Q: The target is an SH3 domain-containing protein from Neoheterodontei.

Target sequence: MFYEVPPPAKPVDNDLPEKYIYTVMSTHTYKGEDDDELSFDAHEVIYVIYYDDPDEQDPGWLMGVRKLDGQKGVFPENFTRKV

Starting binder: LSPLERVQRSIRRMFRALMFRIEDMPADAARRTAERNVQIIQRATQRKMERAGLSQEEQAGALAELDRQKAALERHLDRIAAAQ

Structure prediction before any mutation:
Amino acid sequence: MFYEVPPPAKPVDNDLPEKYIYTVMSTHTYKGEDDDELSFDAHEVIYVIYYDDPDEQDPGWLMGVRKLDGQKGVFPENFTRKV
Amino acid sequence: LSPLERVQRSIRRMFRALMFRIEDMPADAARRTAERNVQIIQRATQRKMERAGLSQEEQAGALAELDRQKAALERHLDRIAAAQ
Repeated sequence: MFYEVPPPAKPVDNDLPEKYIYTVMSTHTYKGEDDDELSFDAHEVIYVIYYDDPDEQDPGWLMGVRKLDGQKGVFPENFTRKV
Repeated sequence: LSPLERVQRSIRRMFRALMFRIEDMPADAARRTAERNVQIIQRATQRKMERAGLSQEEQAGALAELDRQKAALERHLDRIAAAQ
């Protein structure tokens, strides 16, 4: 016996945005307060991306792109879960 | 936005995320979490003021925003405890 072959990792989506890191799914509806915030309904897929300037990232916030329409913005991470 | 206004916005955002995080916690867990995270926010605020090159007067303005947000957080914790 040589070794157990692990199952293949799930492939990432071909439509992934630039600077993609990972995917989250919203758990609650969020309405953005500022112009640079991302609004979404519950159960939406959001692609998390790197900030253009890492010094602009605030604790508790992510930058992402809505899969549905490609809209970009910052949003509170605790309204989502990693998938 | 000016450098000061950007730091003040970051302060408000950090506290808003904290308030979201603790909203559904039991009151004692919410207070403990808030106390730990205020220290994190204070350190992040210092770093942001330094990176932005804020003058002494501008730093006072940023710290005033921090104090306002700490007071708002205290009121939020009181509301969580009252609703238990």

A: The structures and binding effects are computed, not measured, and may be mistaken.

Q: Can I order the binder mutant S10H+R16H without worrying about losing binding?

A: No, predicted binding drops sharply. In the starting binder's first helix, Ser10 hydrogen-bonds to target Asp58, while Arg16 forms salt bridges with target Glu33 and Glu37 and rests against Trp61. Histidine, shorter than arginine and mostly neutral, probably cannot keep those bridges, but the mutant cannot be placed reliably. The starting binder remains the current lead.

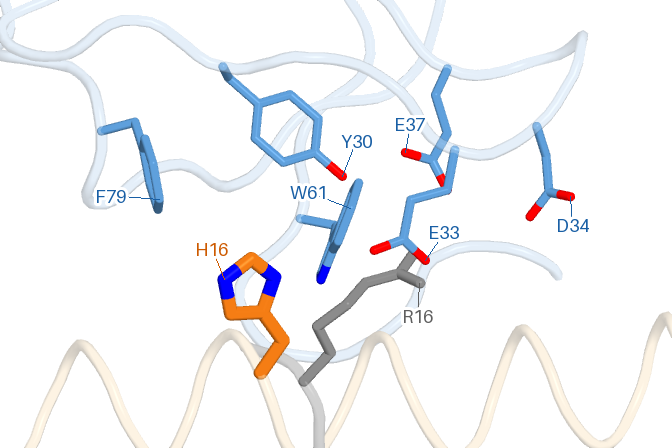
R16H near target Glu33, Glu37 and Trp61, with the old side chain gray, the new one orange and target residues blue. Only one of the repeated predictions is pictured each time, with dashes for its possible hydrogen bonds; only those that persist from model to model count as bonds in the text.

Q: Does R13E+R16I impair binding to the target?

A: Yes, modelled binding is severely impaired. Binder Arg13, in helix 1, pairs with target Asp34, Asp36 and Glu37. Glutamate would face like charges there, and isoleucine at 16 cannot form salt bridges. No dependable binding arrangement emerges, so this explanation is an inference.

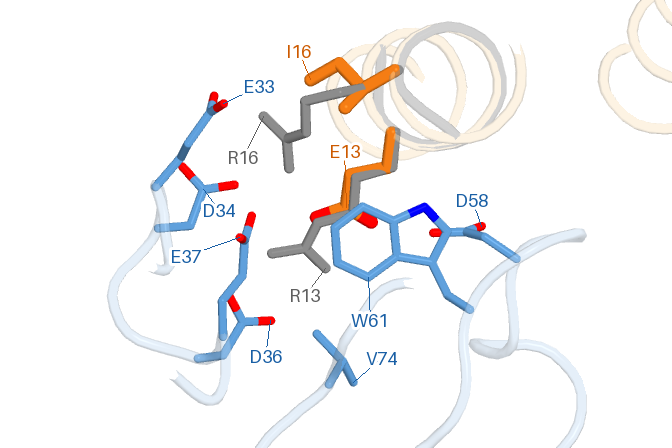
R13E+R16I laid onto the earlier design's pose, near target Glu33, Asp34, Asp36 and Glu37.

Q: True or false: relative to the current lead, F20W+K48R would favor binding.

A: True, as predicted, and it becomes the current lead. In helix 1, Trp20 keeps phenylalanine's contacts with target Pro76 and Phe79, and its larger ring reaches Tyr30 and Trp61. In helix 2, Arg48 keeps lysine's bonds to the target's Asp55 backbone and Asp58, adding a hydrogen bond to the Gln57 backbone and contact with Glu56. Binder Arg16 also gains a hydrogen bond to target Tyr30. Either mutation could be responsible.

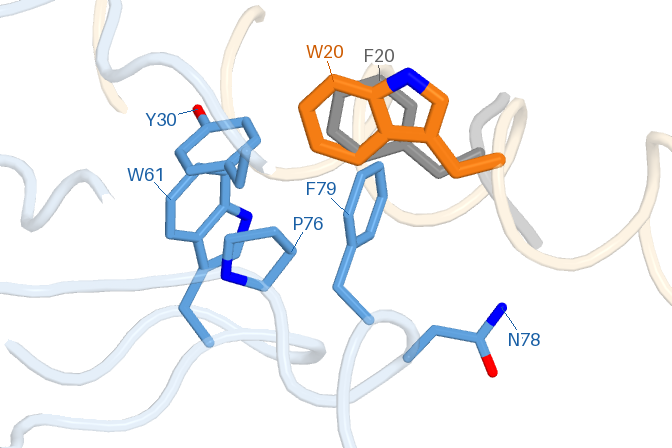
F20W among target Tyr30, Trp61, Pro76 and Phe79.

Q: If the R21K+R48K mutant were made, would it lose grip on the target?

A: No, its grip is expected to tighten. Binder position 21, in helix 1, touches target Asn78 with either residue. Lys48 gives up target Glu56 and Gln57, and binder Arg16 loses a salt bridge to target Asp34, so the contacts do not explain the gain. The current lead is now the starting binder plus F20W+R21K.

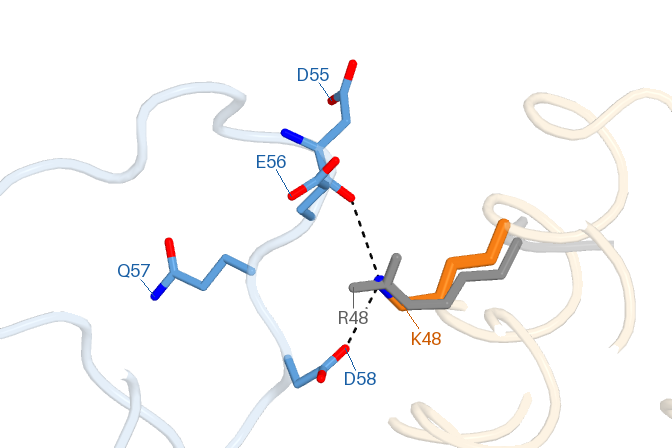
R48K beside target Asp55, Glu56, Gln57 and Asp58.

Q: Can I order R13G+R47E and expect to keep binding?

A: No, computed binding falls steeply. Gly13 keeps the backbone hydrogen bond to target Trp61 but loses arginine's salt bridges and packing, and glycine tends to destabilize helices. Binder position 47, in helix 2, has no lasting target contact before or after, making R13G the likelier cause.

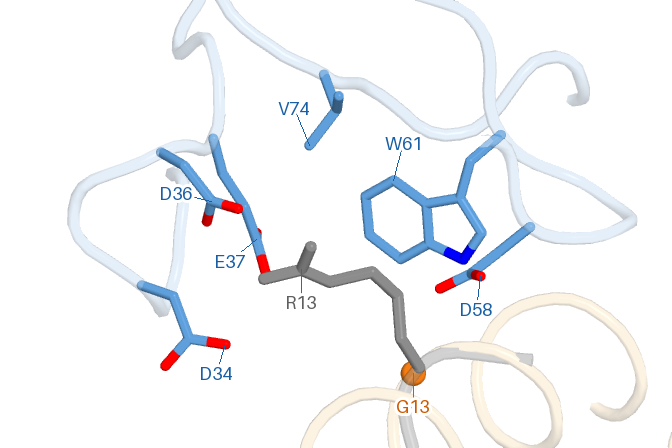
R13G facing target Asp34, Asp36, Glu37 and Trp61.

Q: Does R13L+A44F impair binding?

A: Yes, heavily, in the prediction. Leu13 still lies against target Trp61 but cannot pair with the nearby acids, suggesting that nonpolar bulk is not enough. In helix 2, Phe44 touches target Pro59 as alanine does, while binder Ile40 loses that contact. A new salt bridge from binder Arg9 to target Asp34 does not make up the difference.

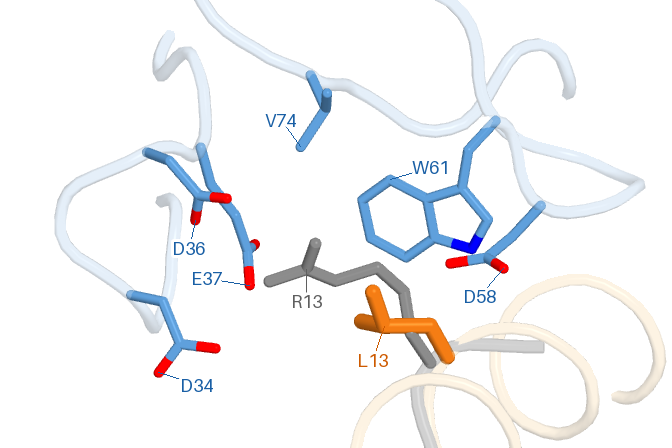
R13L near target Asp34, Asp36, Glu37 and Trp61.

Q: True or false: W20F+P26S would bind better than the current lead.

A: False; it is predicted to bind less well. Phe20 keeps target Phe79 but trades Tyr30, Trp61 and Pro76 for His28 and Asn78, and binder Arg16 loses its hydrogen bond to target Tyr30. Those losses may explain it, though binder position 26, in a loop without steady target contact, could act through the fold.

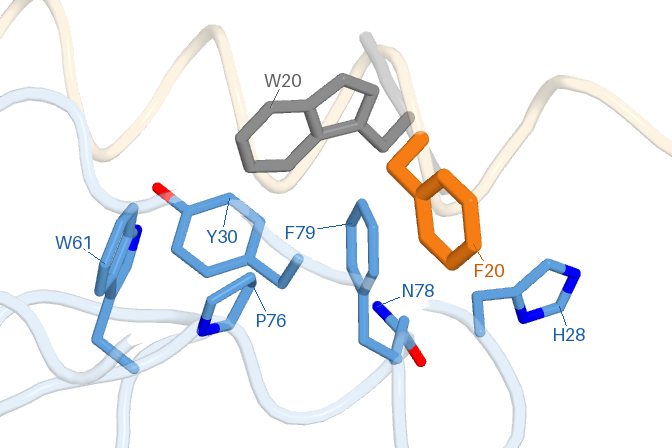
W20F among target His28, Tyr30, Trp61, Pro76, Asn78 and Phe79.

Q: Would an R13M+K48Y mutant lose its grip?

A: Yes, its modelled grip loosens greatly, and its position on the target is uncertain. Both mutations remove a positive charge, presumably costing binder position 13 its bridges to target Asp34, Asp36 and Glu37, and position 48 its bridge to target Asp58.

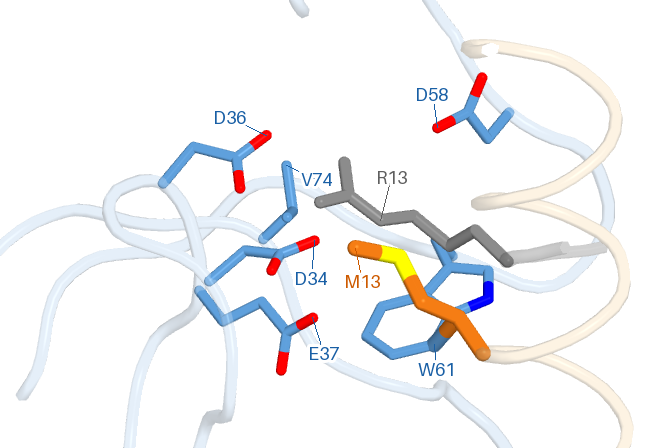
R13M beside target Asp34, Asp36, Glu37 and Trp61.

Q: Can I order R9M+R13K without risking binding?

A: No, a large drop is expected. In helix 1, Met9 loses arginine's salt bridge to target Asp36 and only grazes Asp34. Lys13 retains the salt bridges at its position but no longer packs against target Glu37. The lost charge at 9 plausibly matters, though it is not tested alone.

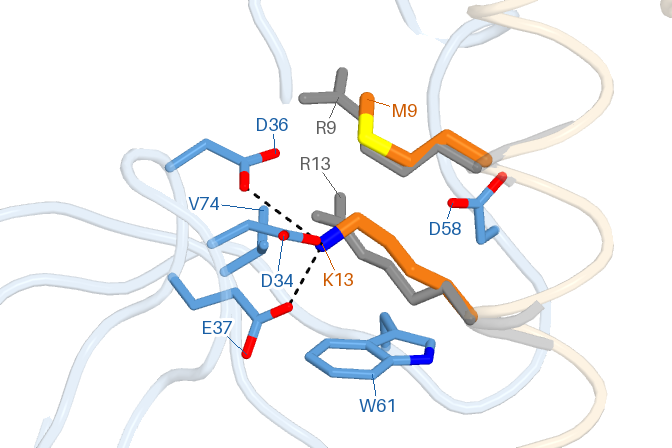
R9M+R13K facing target Asp34, Asp36, Glu37 and Trp61.

Q: Does M14R+R16L+A17N+R51Y impair binding?

A: Yes, predicted binding is far weaker, with no trustworthy model of the complex. In the current lead's helix 1, Met14 rests on target Asp58 and Pro59, and Ala17 fits against Gly60 and Trp61. Larger polar residues may suit that surface poorly. Replacing binder Arg16, and helix 2's Arg51, which pairs with target Asp53 and Asp55, also removes complementary charges.

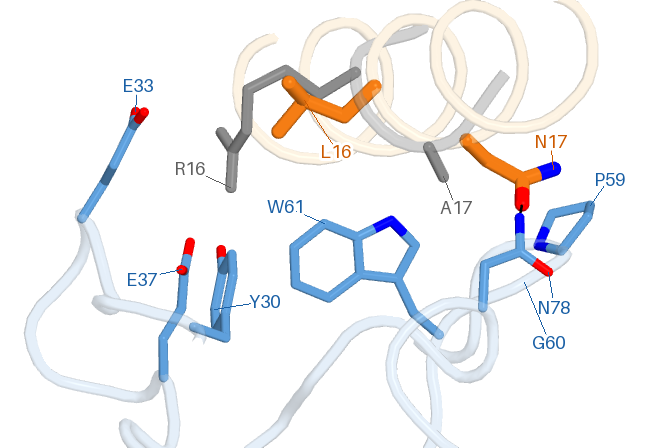
R16L+A17N near target Glu33, Glu37, Gly60 and Trp61.

Q: True or false: R13H+R16M+R47M+R51L would favor binding over the current lead.

A: False; the calculation strongly disfavors it and leaves its placement unresolved. Binder Arg13, Arg16 and Arg51 all form salt bridges in the current lead, so replacing them, along with Arg47, probably removes much of the attraction to this acidic surface.

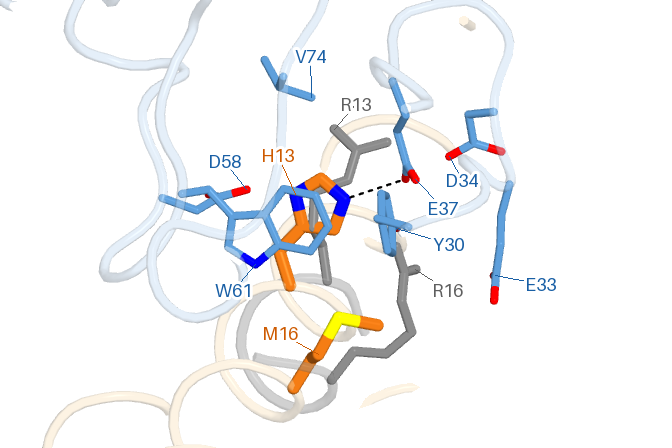
R13H+R16M beside target Glu33, Asp34, Glu37 and Trp61.

Q: If S10A+R47F were made, would it lose grip?

A: Yes, its predicted grip loosens. Ala10 lacks the hydroxyl that bonds to target Asp58 and hardly reaches that residue. Phe47 gains contact with target Asp55, while binder Ala44 loses target Pro59. The missing hydrogen bond is a plausible cause.

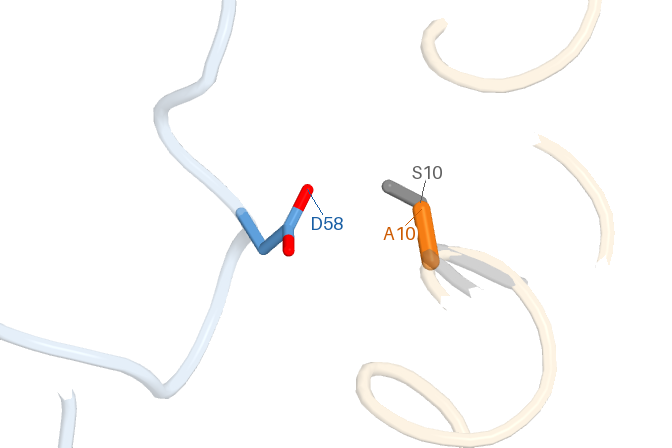
S10A next to target Asp58.

Q: Can I order R13K+K21R without worrying about binding?

A: No, binding is expected to drop. Lys13 keeps all of arginine's target partners, Arg21 only brushes target Asn78, and binder Arg9 gains a bridge to target Asp35. These contacts offer no clear explanation. Arginine's broad charged group may fit position 13 better, or lysine may suit position 21.

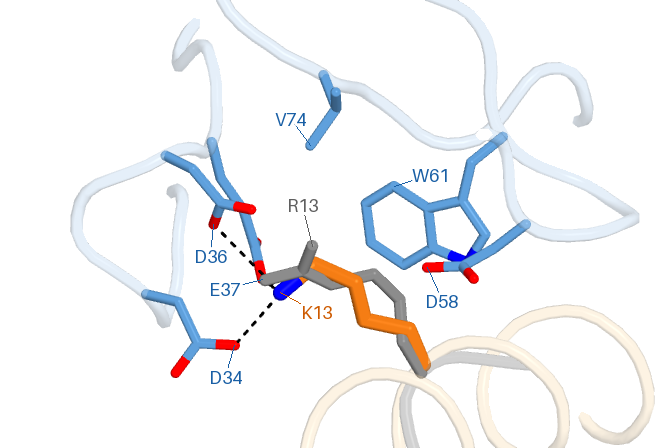
R13K among target Asp34, Asp36, Glu37 and Trp61.

Q: Does W20F+Q39E+K48Q+E57G impair binding?

A: Yes, computed binding suffers greatly. Phe20 loses target Trp61 and Pro76. Gln48 offers target Asp58 a hydrogen bond instead of a salt bridge and releases the Asp55 backbone. Binder Arg51 loses its bridge to target Asp55, and binder Ile40 leaves target Pro59. Binder positions 39 and 57, in helices 2 and 3, make no persistent target contact.

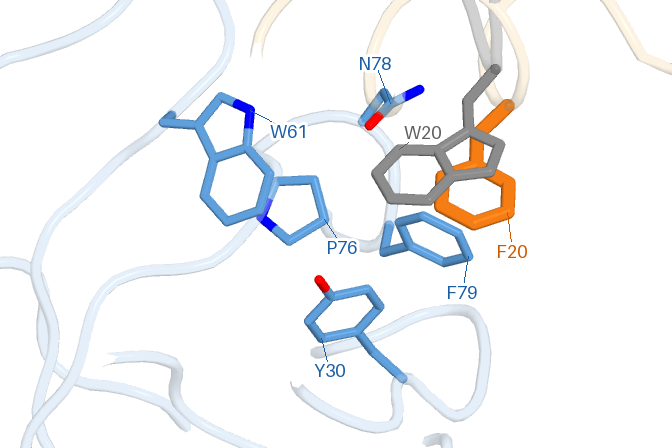
W20F near target Tyr30, Trp61, Pro76 and Phe79.

Q: True or false: relative to the current lead, W20F+A44V+K48R+E57A would favor binding.

A: True, by prediction, and all four mutations pass into the current lead. Phe20 settles against target His28, Asn78 and Phe79. Val44 keeps contact with target Pro59 as binder Ile40 loses it, Arg48 adds a hydrogen bond to the target's Gln57 backbone, and Ala57 has no steady partner. Since W20F also appears in losing mutants, valine's extra bulk or arginine's extra bond may supply the gain, but neither is isolated.

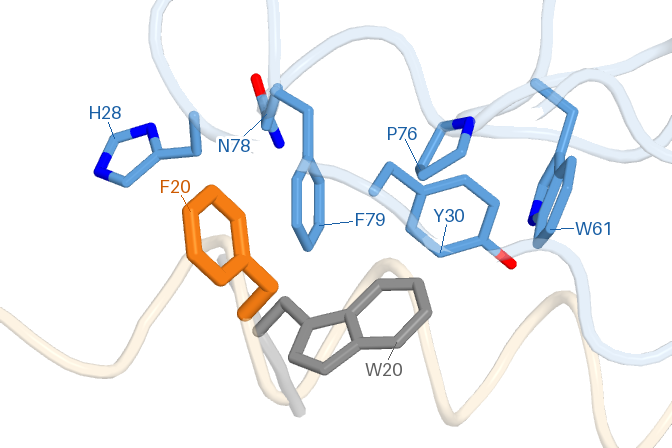
W20F beside target His28, Tyr30, Asn78 and Phe79.

Q: Would M19R+P26K+R48Q+D78E loosen the binder's grip?

A: Yes, by a wide margin in the model. Gln48 loses the backbone bonds to target Asp55 and Gln57 and keeps only a hydrogen bond to Asp58. Binder Ala17 also comes away from target Trp61. The other mutated positions, in helix 1, a loop and helix 3, lack regular target contacts, which points toward R48Q.

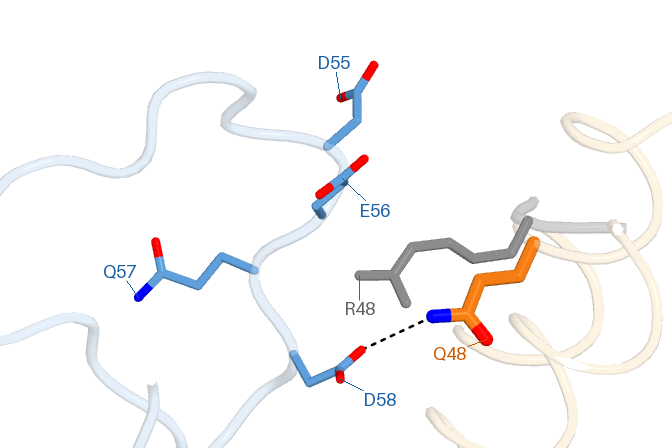
R48Q facing target Asp55, Glu56, Gln57 and Asp58.

Q: Can I order M14L+F20Y without sacrificing binding?

A: No, predicted binding declines. Leu14 touches target Asp58 and Pro59 as methionine does, while Tyr20 exchanges target His28 and Asn78 for Tyr30 and Pro76. Binder Arg16 gains a bridge to target Asp34, but binder Arg13, Lys21 and Val44 lose packing against target Glu37, Asn78 and Pro59, respectively, suggesting a less snug fit.

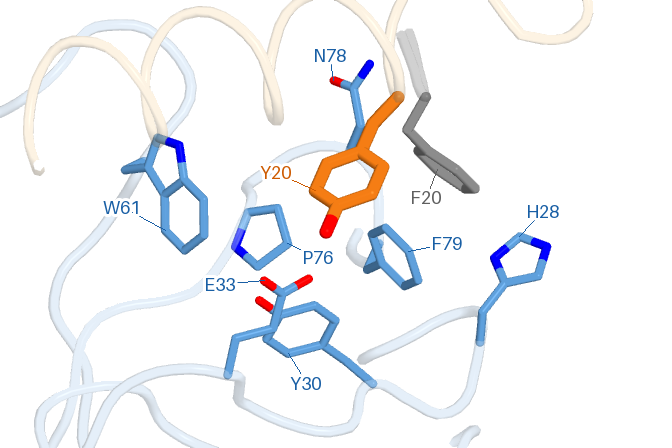
F20Y among target His28, Tyr30, Pro76, Asn78 and Phe79.

Q: Does I22V+Q42R+R48K+A71E impair binding?

A: Yes, modelled binding is weaker. Lys48 loses the hydrogen bond to the target's Gln57 backbone, while the other positions, one in each helix, have no stable target contacts. That bond may matter, but R48K is favored earlier alongside R21K, so context or indirect effects could contribute.

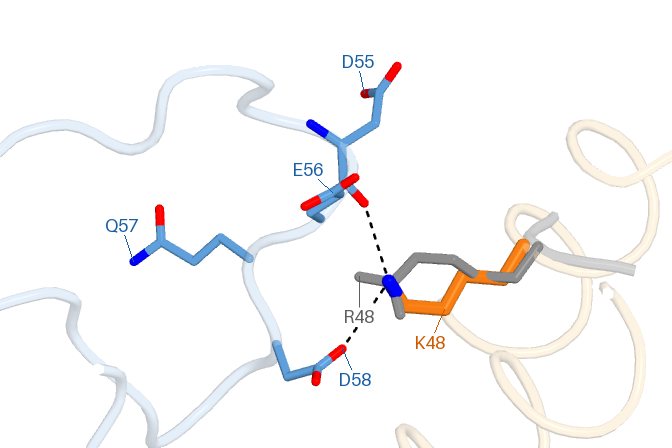
R48K near target Asp55, Glu56, Gln57 and Asp58.

Q: True or false: S10T+R16Q would improve on the current lead.

A: False; predicted binding is much worse. Thr10 preserves the hydrogen bond to target Asp58, but Gln16 holds only target Trp61, losing Tyr30, Glu33 and Glu37. Binder Met14 and Ala17 lose contact with target Asp58 and Trp61, respectively, although binder Arg13 gains a bridge to Asp58. The missing charge at 16 seems the likeliest cause.

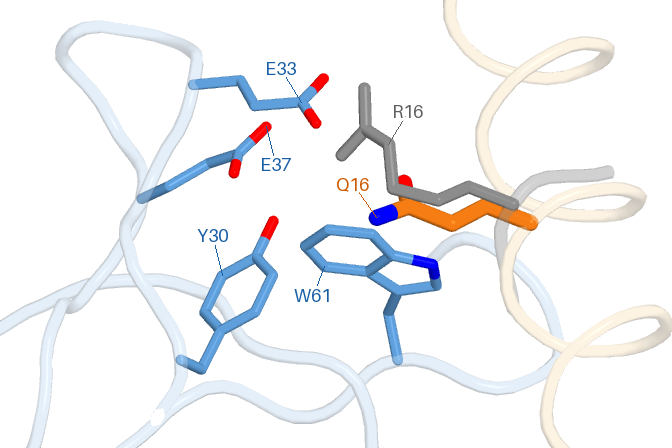
R16Q beside target Tyr30, Glu33, Glu37 and Trp61.

Q: Which design comes out best overall?

A: The starting binder with R21K+A44V+K48R+E57A, which has a confidently modelled interface and far better predicted binding than the start.

Its sequence: LSPLERVQRSIRRMFRALMFKIEDMPADAARRTAERNVQIIQRVTQRRMERAGLSQAEQAGALAELDRQKAALERHLDRIAAAQ

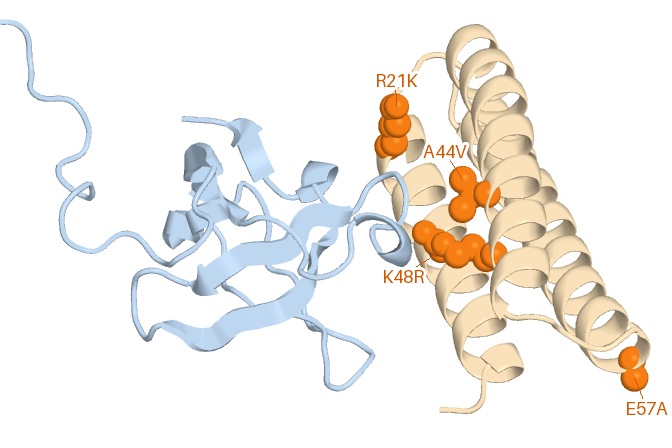
The final complex, with the target pale blue, the binder pale orange and side chains that differ from the start as orange spheres.

Q: What does this target want from a binder?

A: The predictions favor positive side chains facing its acidic loops. In helix 1, Arg13 pairs with target Asp34, Asp36 and Glu37, and Arg16 with Glu33 and Glu37, while both lie against Trp61. Binder Arg9 adds a bridge to target Asp36. In helix 2, position 48 favors arginine or lysine for target Asp58 and the nearby backbone, with binder Arg47 and Arg51 engaging target Asp55 in the best design.

Around those charges, that design has a small hydroxyl at binder position 10 for target Asp58, and nonpolar Met14, Ala17 and Val44 along the target's Pro59 to Trp61 stretch. Binder position 20 takes phenylalanine or tryptophan, depending on context, against target Phe79, and binder Lys21 sits against target Asn78.

The predictions argue against replacing binder Arg13, even with lysine, replacing Arg16, or neutralizing position 48. All these mutations come in combinations, so each preference is an inference, firmest where it recurs.